User: The target is an SprT-like domain-containing protein from Halobaculum.

Target sequence: MLAYSRRYARVAVVEFGFDANLDRNVEWRVSRRAKRRAAAVRHPTVPGAEVGVPLDWTAARREHGSALSRSRFDDLDACEVVCSRRAVDAYDEAEWRRTIRHELIHLEQFQRFGTTGHGAWFRERAEAVDADHRCPAFHRGRYLLRCRDCGDVLFDRCRECETTRLAELPPSEQARRVESTACCGAYYELEDTRSG

Starting minibinder: MTPQEFFKIFKELLEAYEIAGERGIREDFVKALSDIQRVYAQIEEALATQDLTPKERRFLELILEGFRMVMREIRAILKRMQ

Predicted starting complex, target first:
Amino acid sequence: MLAYSRRYARVAVVEFGFDANLDRNVEWRVSRRAKRRAAAVRHPTVPGAEVGVPLDWTAARREHGSALSRSRFDDLDACEVVCSRRAVDAYDEAEWRRTIRHELIHLEQFQRFGTTGHGAWFRERAEAVDADHRCPAFHRGRYLLRCRDCGDVLFDRCRECETTRLAELPPSEQARRVESTACCGAYYELEDTRSG
Amino acid sequence: MTPQEFFKIFKELLEAYEIAGERGIREDFVKALSDIQRVYAQIEEALATQDLTPKERRFLELILEGFRMVMREIRAILKRMQ
């Protein structure tokens, strides 16, 4: 699984021209626990970084590198590509390849900008490299709470509850009750996987 | 040889490397390294001699970068197998 994913990532960088270096502080890992995400790029927080604004890594390391705490990351520019075992088992090859391309966009974002996100920059890139903006469902809960912008499943629930009812409200009503999504700064939408 | 033909070979050699890793046979790594070195030299010659567009040059340079990293990995594996 990891060998295939790493090999495909190298092919995709060439094929689609990602501005990403797979050999610069990038580690690959499988998550065997039930994760809500099919894959993810995990990385340190770089204060003040913004998607679309090239980061001066030399300056960032000088300003923030000494403050890098006892996190699992030893370097400010280190990152980890985490692959869900459940998603890999559930997706066909084309779906998994699109998922890898999705994560390569995040690797490109992090290495260029010091942060990641699913806003307009991501959406334009995803169309250009034929990557999924929203991952196919592979979760077991009946009710999925997705980010309205990127479509990532952030939570799932087996039954109706206050949380699922909140996700049915308009974003303006959600804004009065909960924080926006961490990934995009949007609010939630509810998918009932059994109503369709 | 065209950039697209080099890319096809690049994919084939990455697959051969993956298979060598699954089998764990020293001879397979030696062969993969040798094949990669030969194609690497051919791409360098193409970059030096062919009238390539900037896009084609960047494409071949990305393939070379991929090969450099795979060769480094293979060499480390072979050293550990001694």

Model: All structures and binding outcomes here are computed predictions, untested by experiment.

User: What does I63M do to the binder?

Model: I63, on helix 3, rests against target V14. The mutation is predicted to strengthen binding greatly. Methionine touches the same valine, perhaps fitting it better with a flexible, unbranched chain, and binder E15 gains contact with target R7. This candidate becomes the parent, the design that further mutations build on.

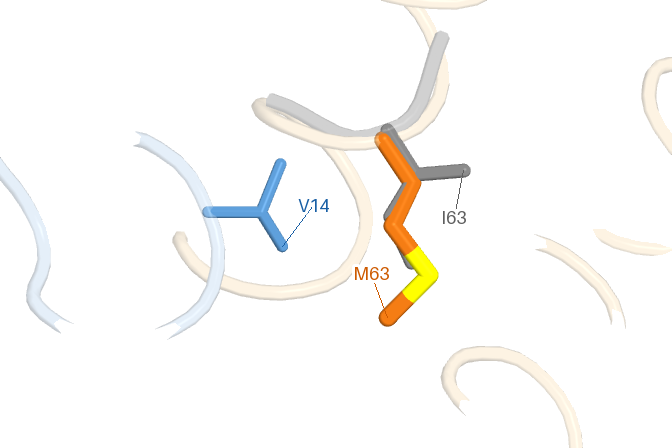
I63M beside target V14, with the old side chain gray, the new one orange and target residues blue. Only one of the repeated predictions is pictured each time, with dashes for its possible hydrogen bonds; the text follows the consensus of the predictions, so the two can differ.

User: Its neighbor L62 also touches target V14. What about L62F?

Model: That is predicted to weaken binding severely, and the candidate has no reliable placement on the target. The ring may be too bulky for this spot. L62 stays.

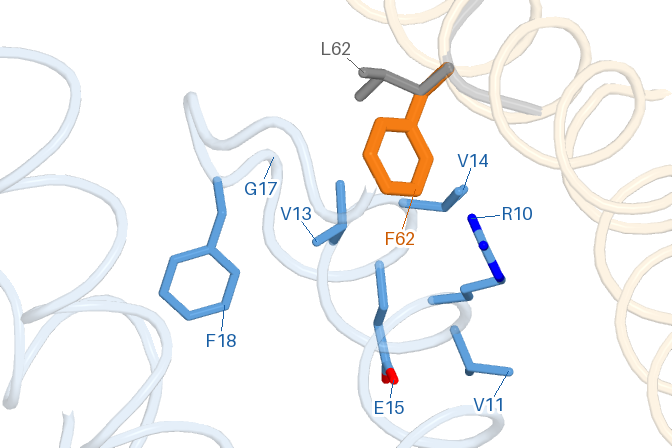
L62F overlaid on the parent's pose, near target R10, V11, V13, V14, E15, G17 and F18.

User: How does E15L+M69Y fare?

Model: Binder E15, on helix 1, lies against target R7, and M69, on helix 3, against target D23. Together the mutations are predicted to improve binding. L15 keeps the R7 contact, while Y69 touches target R10 as well as D23. Binder L14 also reaches R10, and binder E73 loses both a salt bridge to R10 and an unfavorable approach to D23. Better packing around the arginines may explain the gain, though neither mutation can be credited alone. Both carry forward.

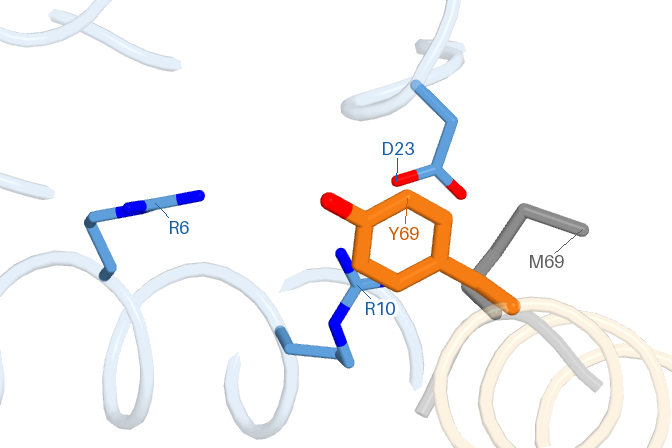
M69Y with target R6, R10 and D23.

User: What if L62, against target V14, changes only its branching, as in L62I?

Model: This is predicted to impair binding sharply, so the parent stands. Isoleucine still touches V14, and the contacts don't explain the loss.

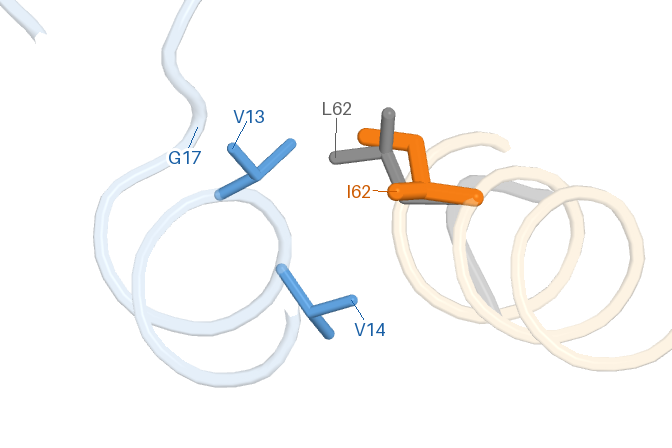
L62I with target V13, V14 and G17.

User: And K11R+L62V? Binder K11 leans on target V11 from helix 1, and L62 on target V14.

Model: The pair is predicted to weaken binding greatly, leaving no dependable model of the complex. Valine branches near the backbone as isoleucine does, which makes L62V a suspect, but K11R may contribute. Neither is kept.

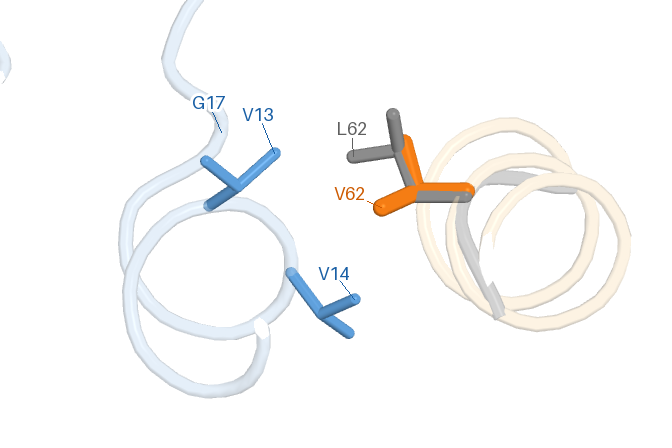
L62V superimposed on the parent's pose, beside target V13, V14 and G17.

User: On helix 1, L14 contacts target R7 and R10. What happens with L14F?

Model: It is predicted to impair binding heavily. The ring keeps those partners and adds target V11, but binder F7 and K11 lose V11, and binder L15 loses R7. Although binder F10 picks up V11 and binder Y17 picks up R7, binder R72 now approaches the like-charged R10. The larger side chain seems to disturb its neighbors' fit, and the parent keeps leucine.

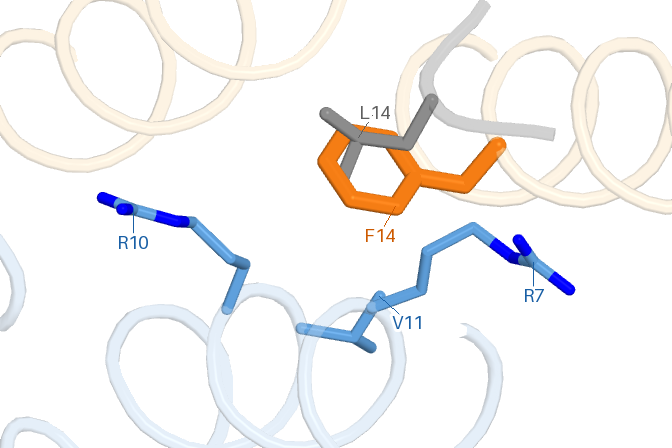
L14F among target R7, R10 and V11.

User: What about L14E+Y69H, where the leucine meets target R7 and R10, and the tyrosine target R10 and D23?

Model: This combination is predicted to weaken binding drastically, and no trustworthy bound arrangement emerges. Glutamate might seem suited to arginines, but its charge may not repay the loss of nonpolar packing along their stems. The histidine's share can't be separated, and both are dropped.

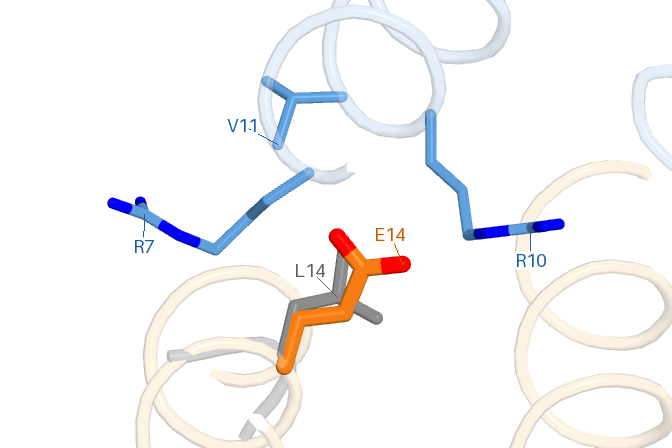
L14E placed on the parent's pose, with target R7, R10 and V11.

User: Binder F7, on helix 1, spans target V11, V14 and E15. How does F7L compare?

Model: F7L is predicted to impair binding by a wide margin. Of those partners, leucine retains only E15. Binder F10 gains target R10 and V11, and binder K11 forms a salt bridge with target E15, but these apparently can't replace the ring's cover over the valines. F7 remains.

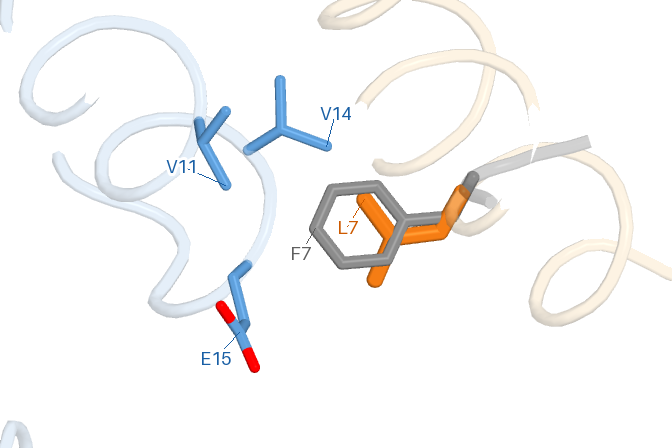
F7L facing target V11, V14 and E15.

User: What does E18M do?

Model: Binder E18, on helix 1, touches target A3 and forms a salt bridge with target R7. Replacing it with methionine is predicted to weaken binding considerably. M18 lies against target A3, Y4 and R7, but the charge pairing is gone, suggesting that a polar partner for R7 matters more than extra packing. The parent is unchanged.

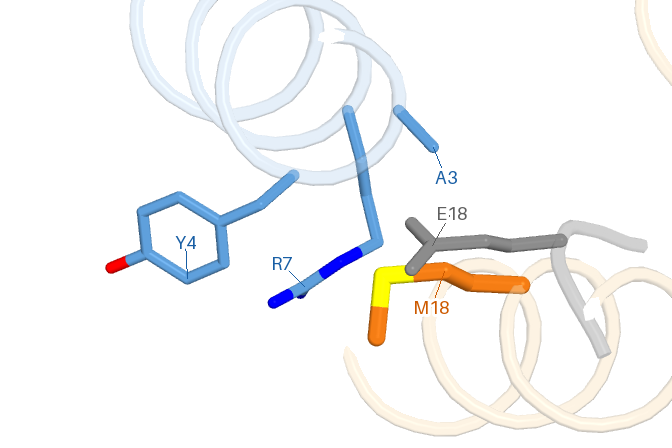
E18M next to target A3, Y4 and R7.

User: And L14M+E18A? That changes the leucine on target R7 and R10 along with the glutamate on target A3 and R7.

Model: This candidate is predicted to impair binding severely and is set aside. M14 trades the arginines for target V11, which binder F10 also reaches. A18 only grazes R7, and binder L15 loses it. Leaving R7 so uncovered is a plausible cause, with either mutation possibly responsible.

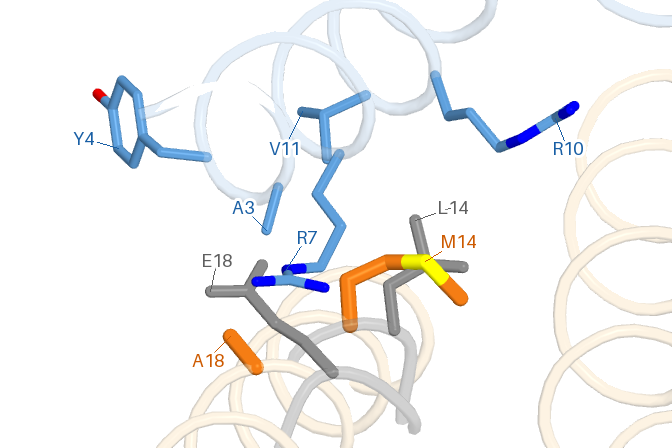
L14M+E18A with target A3, Y4, R7, R10 and V11.

User: Back at the binder's ring over target V11, V14 and E15, what about F7N?

Model: Asparagine there is predicted to weaken binding greatly, with the binder's position left uncertain. A small polar amide probably makes a poor cover for valines. It isn't adopted.

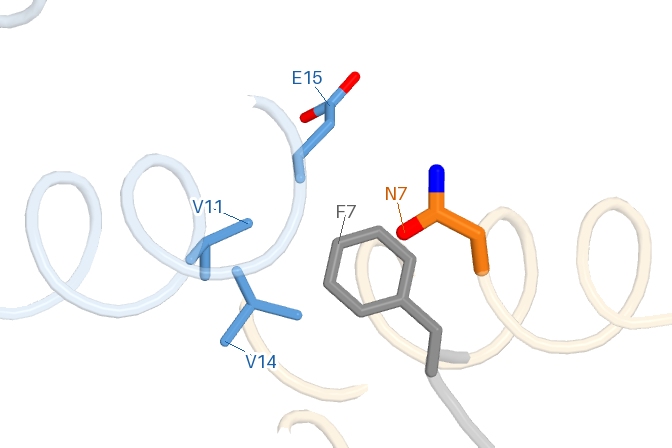
F7N near target V11, V14 and E15.

User: What comes of G66L+R72Y, both on helix 3?

Model: In the parent, G66 hardly reaches target R10, and R72 just brushes target D23. The double mutation is predicted to impair binding sharply and is discarded. No convincing complex is modelled, so contacts offer no explanation, though bulky, largely nonpolar groups may suit this charged patch poorly.

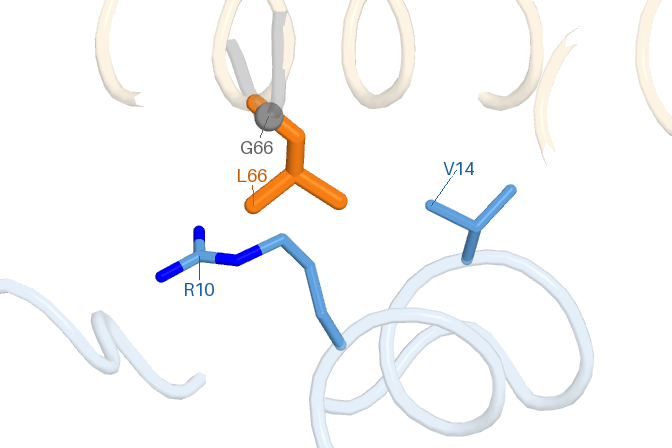
G66L overlaid on the parent's pose, by target R10 and V14.

User: How about F7P, in place of the phenylalanine on target V11, V14 and E15?

Model: Proline is predicted to weaken binding drastically, and the binder finds no clear seat. It removes the aromatic surface and, lacking a backbone NH, may also distort helix 1. The parent holds.

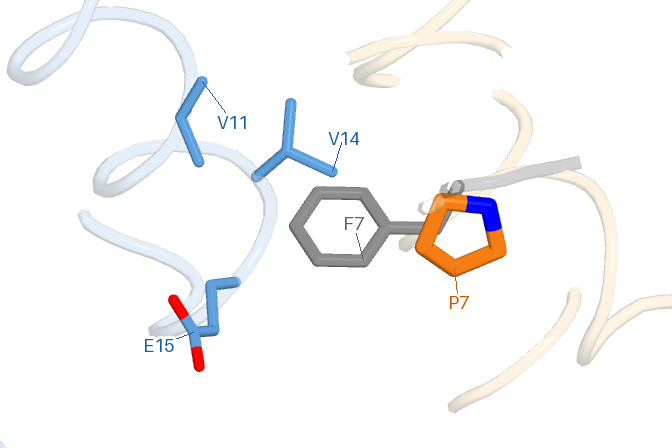
F7P set onto the parent's pose, with target V11, V14 and E15.

User: F7K would put a positive charge in that same spot, near target E15. What is the outcome?

Model: It is predicted to impair binding heavily, again without a credible placement. Any attraction to E15 seems insufficient to replace the ring's packing, so F7 is retained.

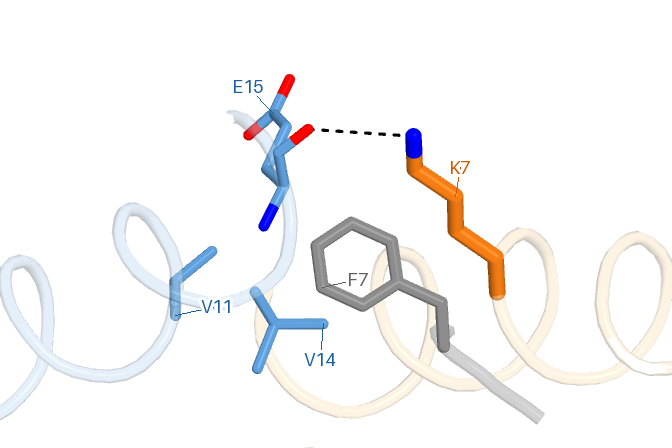
F7K alongside target V11, V14 and E15.

User: What about G66Q, at the glycine that only skims target R10?

Model: This mutation is predicted to strengthen binding greatly. Glutamine lies along R10 and hydrogen-bonds to it. Binder V70 gains contact with R10 as binder Y69 loses it, binder F10 reaches target V11, and binder E73 makes a salt bridge with target R6. Glutamine probably fills vacant space with a group suited to arginine, and it may steady the helix better than glycine. This is the new parent.

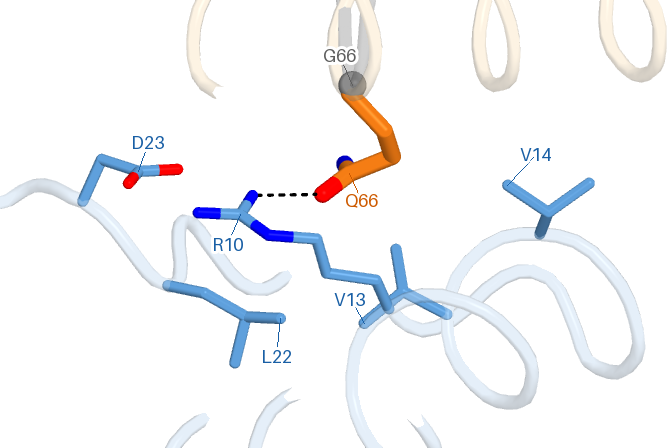
G66Q amid target R10, V13, V14, L22 and D23.

User: Binder F10, on helix 1, now covers target V11 and V14, and L62 still meets V14. What does F10V+L62E do?

Model: It is predicted to weaken binding severely, and the bound geometry is unresolved. Shrinking one hydrophobic side chain and making another charged could each undermine the packing around V14. Neither carries forward.

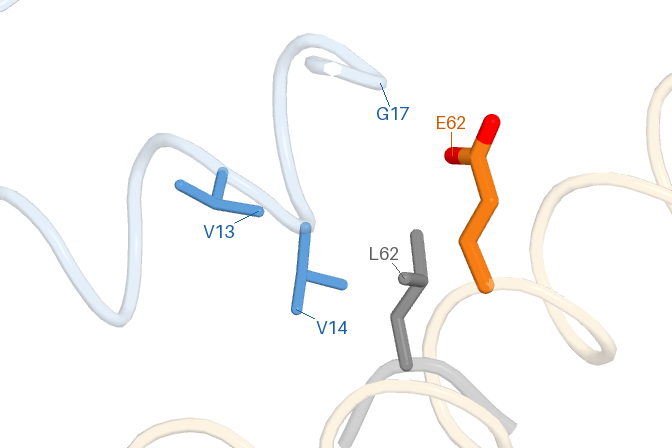
L62E with target V13, V14 and G17.

User: And F59M+Y69L? On helix 3, F59 touches target V14 and Y69 touches target D23.

Model: The pair is predicted to impair binding, though less steeply than the previous candidate. Both new residues keep those partners, and binder L62 adds target V13, so the contacts give no clear reason. The parent stays as it is.

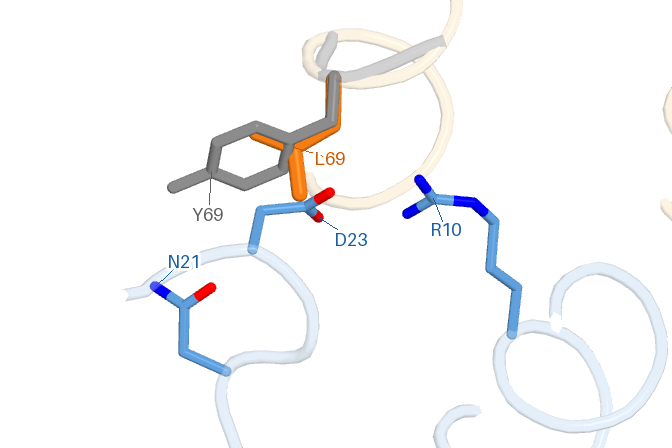
Y69L near target R10, N21 and D23.

User: What about E18Q+F59M, changing the glutamate on target A3 and R7 and the phenylalanine on target V14?

Model: That is predicted to leave binding about the same, so it doesn't replace the parent. Q18 keeps A3 and R7, exchanging the salt bridge for a hydrogen bond to R7. M59 stays on V14, and binder F10 gains target R10. Unless the mutations offset each other, a neutral polar partner seems enough for R7, and Y69L looks the likelier cause of the loss with F59M+Y69L.

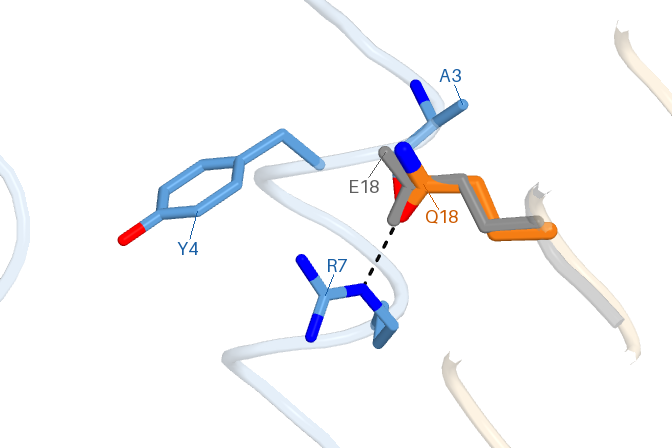
E18Q beside target A3, Y4 and R7.

User: Which candidate ranks highest overall?

Model: The one carrying E15L+I63M+G66Q+M69Y. This set is predicted to improve binding greatly over the start, and its interface is modelled with confidence.

Final sequence: MTPQEFFKIFKELLLAYEIAGERGIREDFVKALSDIQRVYAQIEEALATQDLTPKERRFLELMLEQFRYVMREIRAILKRMQ

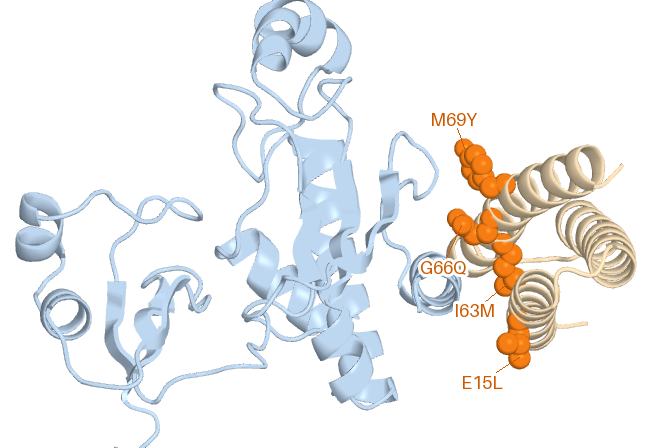
The whole final complex, with the target pale blue, the binder pale orange and side chains that differ from the start as orange spheres.

User: So what does this target want from a binder?

Model: The predictions favor a closely fitted hydrophobic cover over target V11 and V14, supplied by binder F7, F10, F59, L62 and M63, with the stem of K11 alongside. Shape matters as much as oiliness: binder position 7 prefers phenylalanine to every alternative tried, 62 prefers leucine even to isoleucine, and 63 prefers methionine to isoleucine. Position 59 appears to tolerate methionine.

Around target R7 and R10, they favor packing on the arginine stems combined with polar partners for the tips. On the binder, L14, L15 and V70 provide the packing, glutamate or perhaps glutamine at 18 engages R7, and glutamine at 66 engages R10. In the final model, binder E73 pairs with target R6 and R10 despite lying near target D23, against which binder Y69 rests.

The predictions argue against replacing binder F7, putting phenylalanine at 14 or 62, or removing the polar group at 18. Negative charge at binder 14 or 62 and leucine at 66 or 69 also look unfavorable, though these appear only alongside other mutations.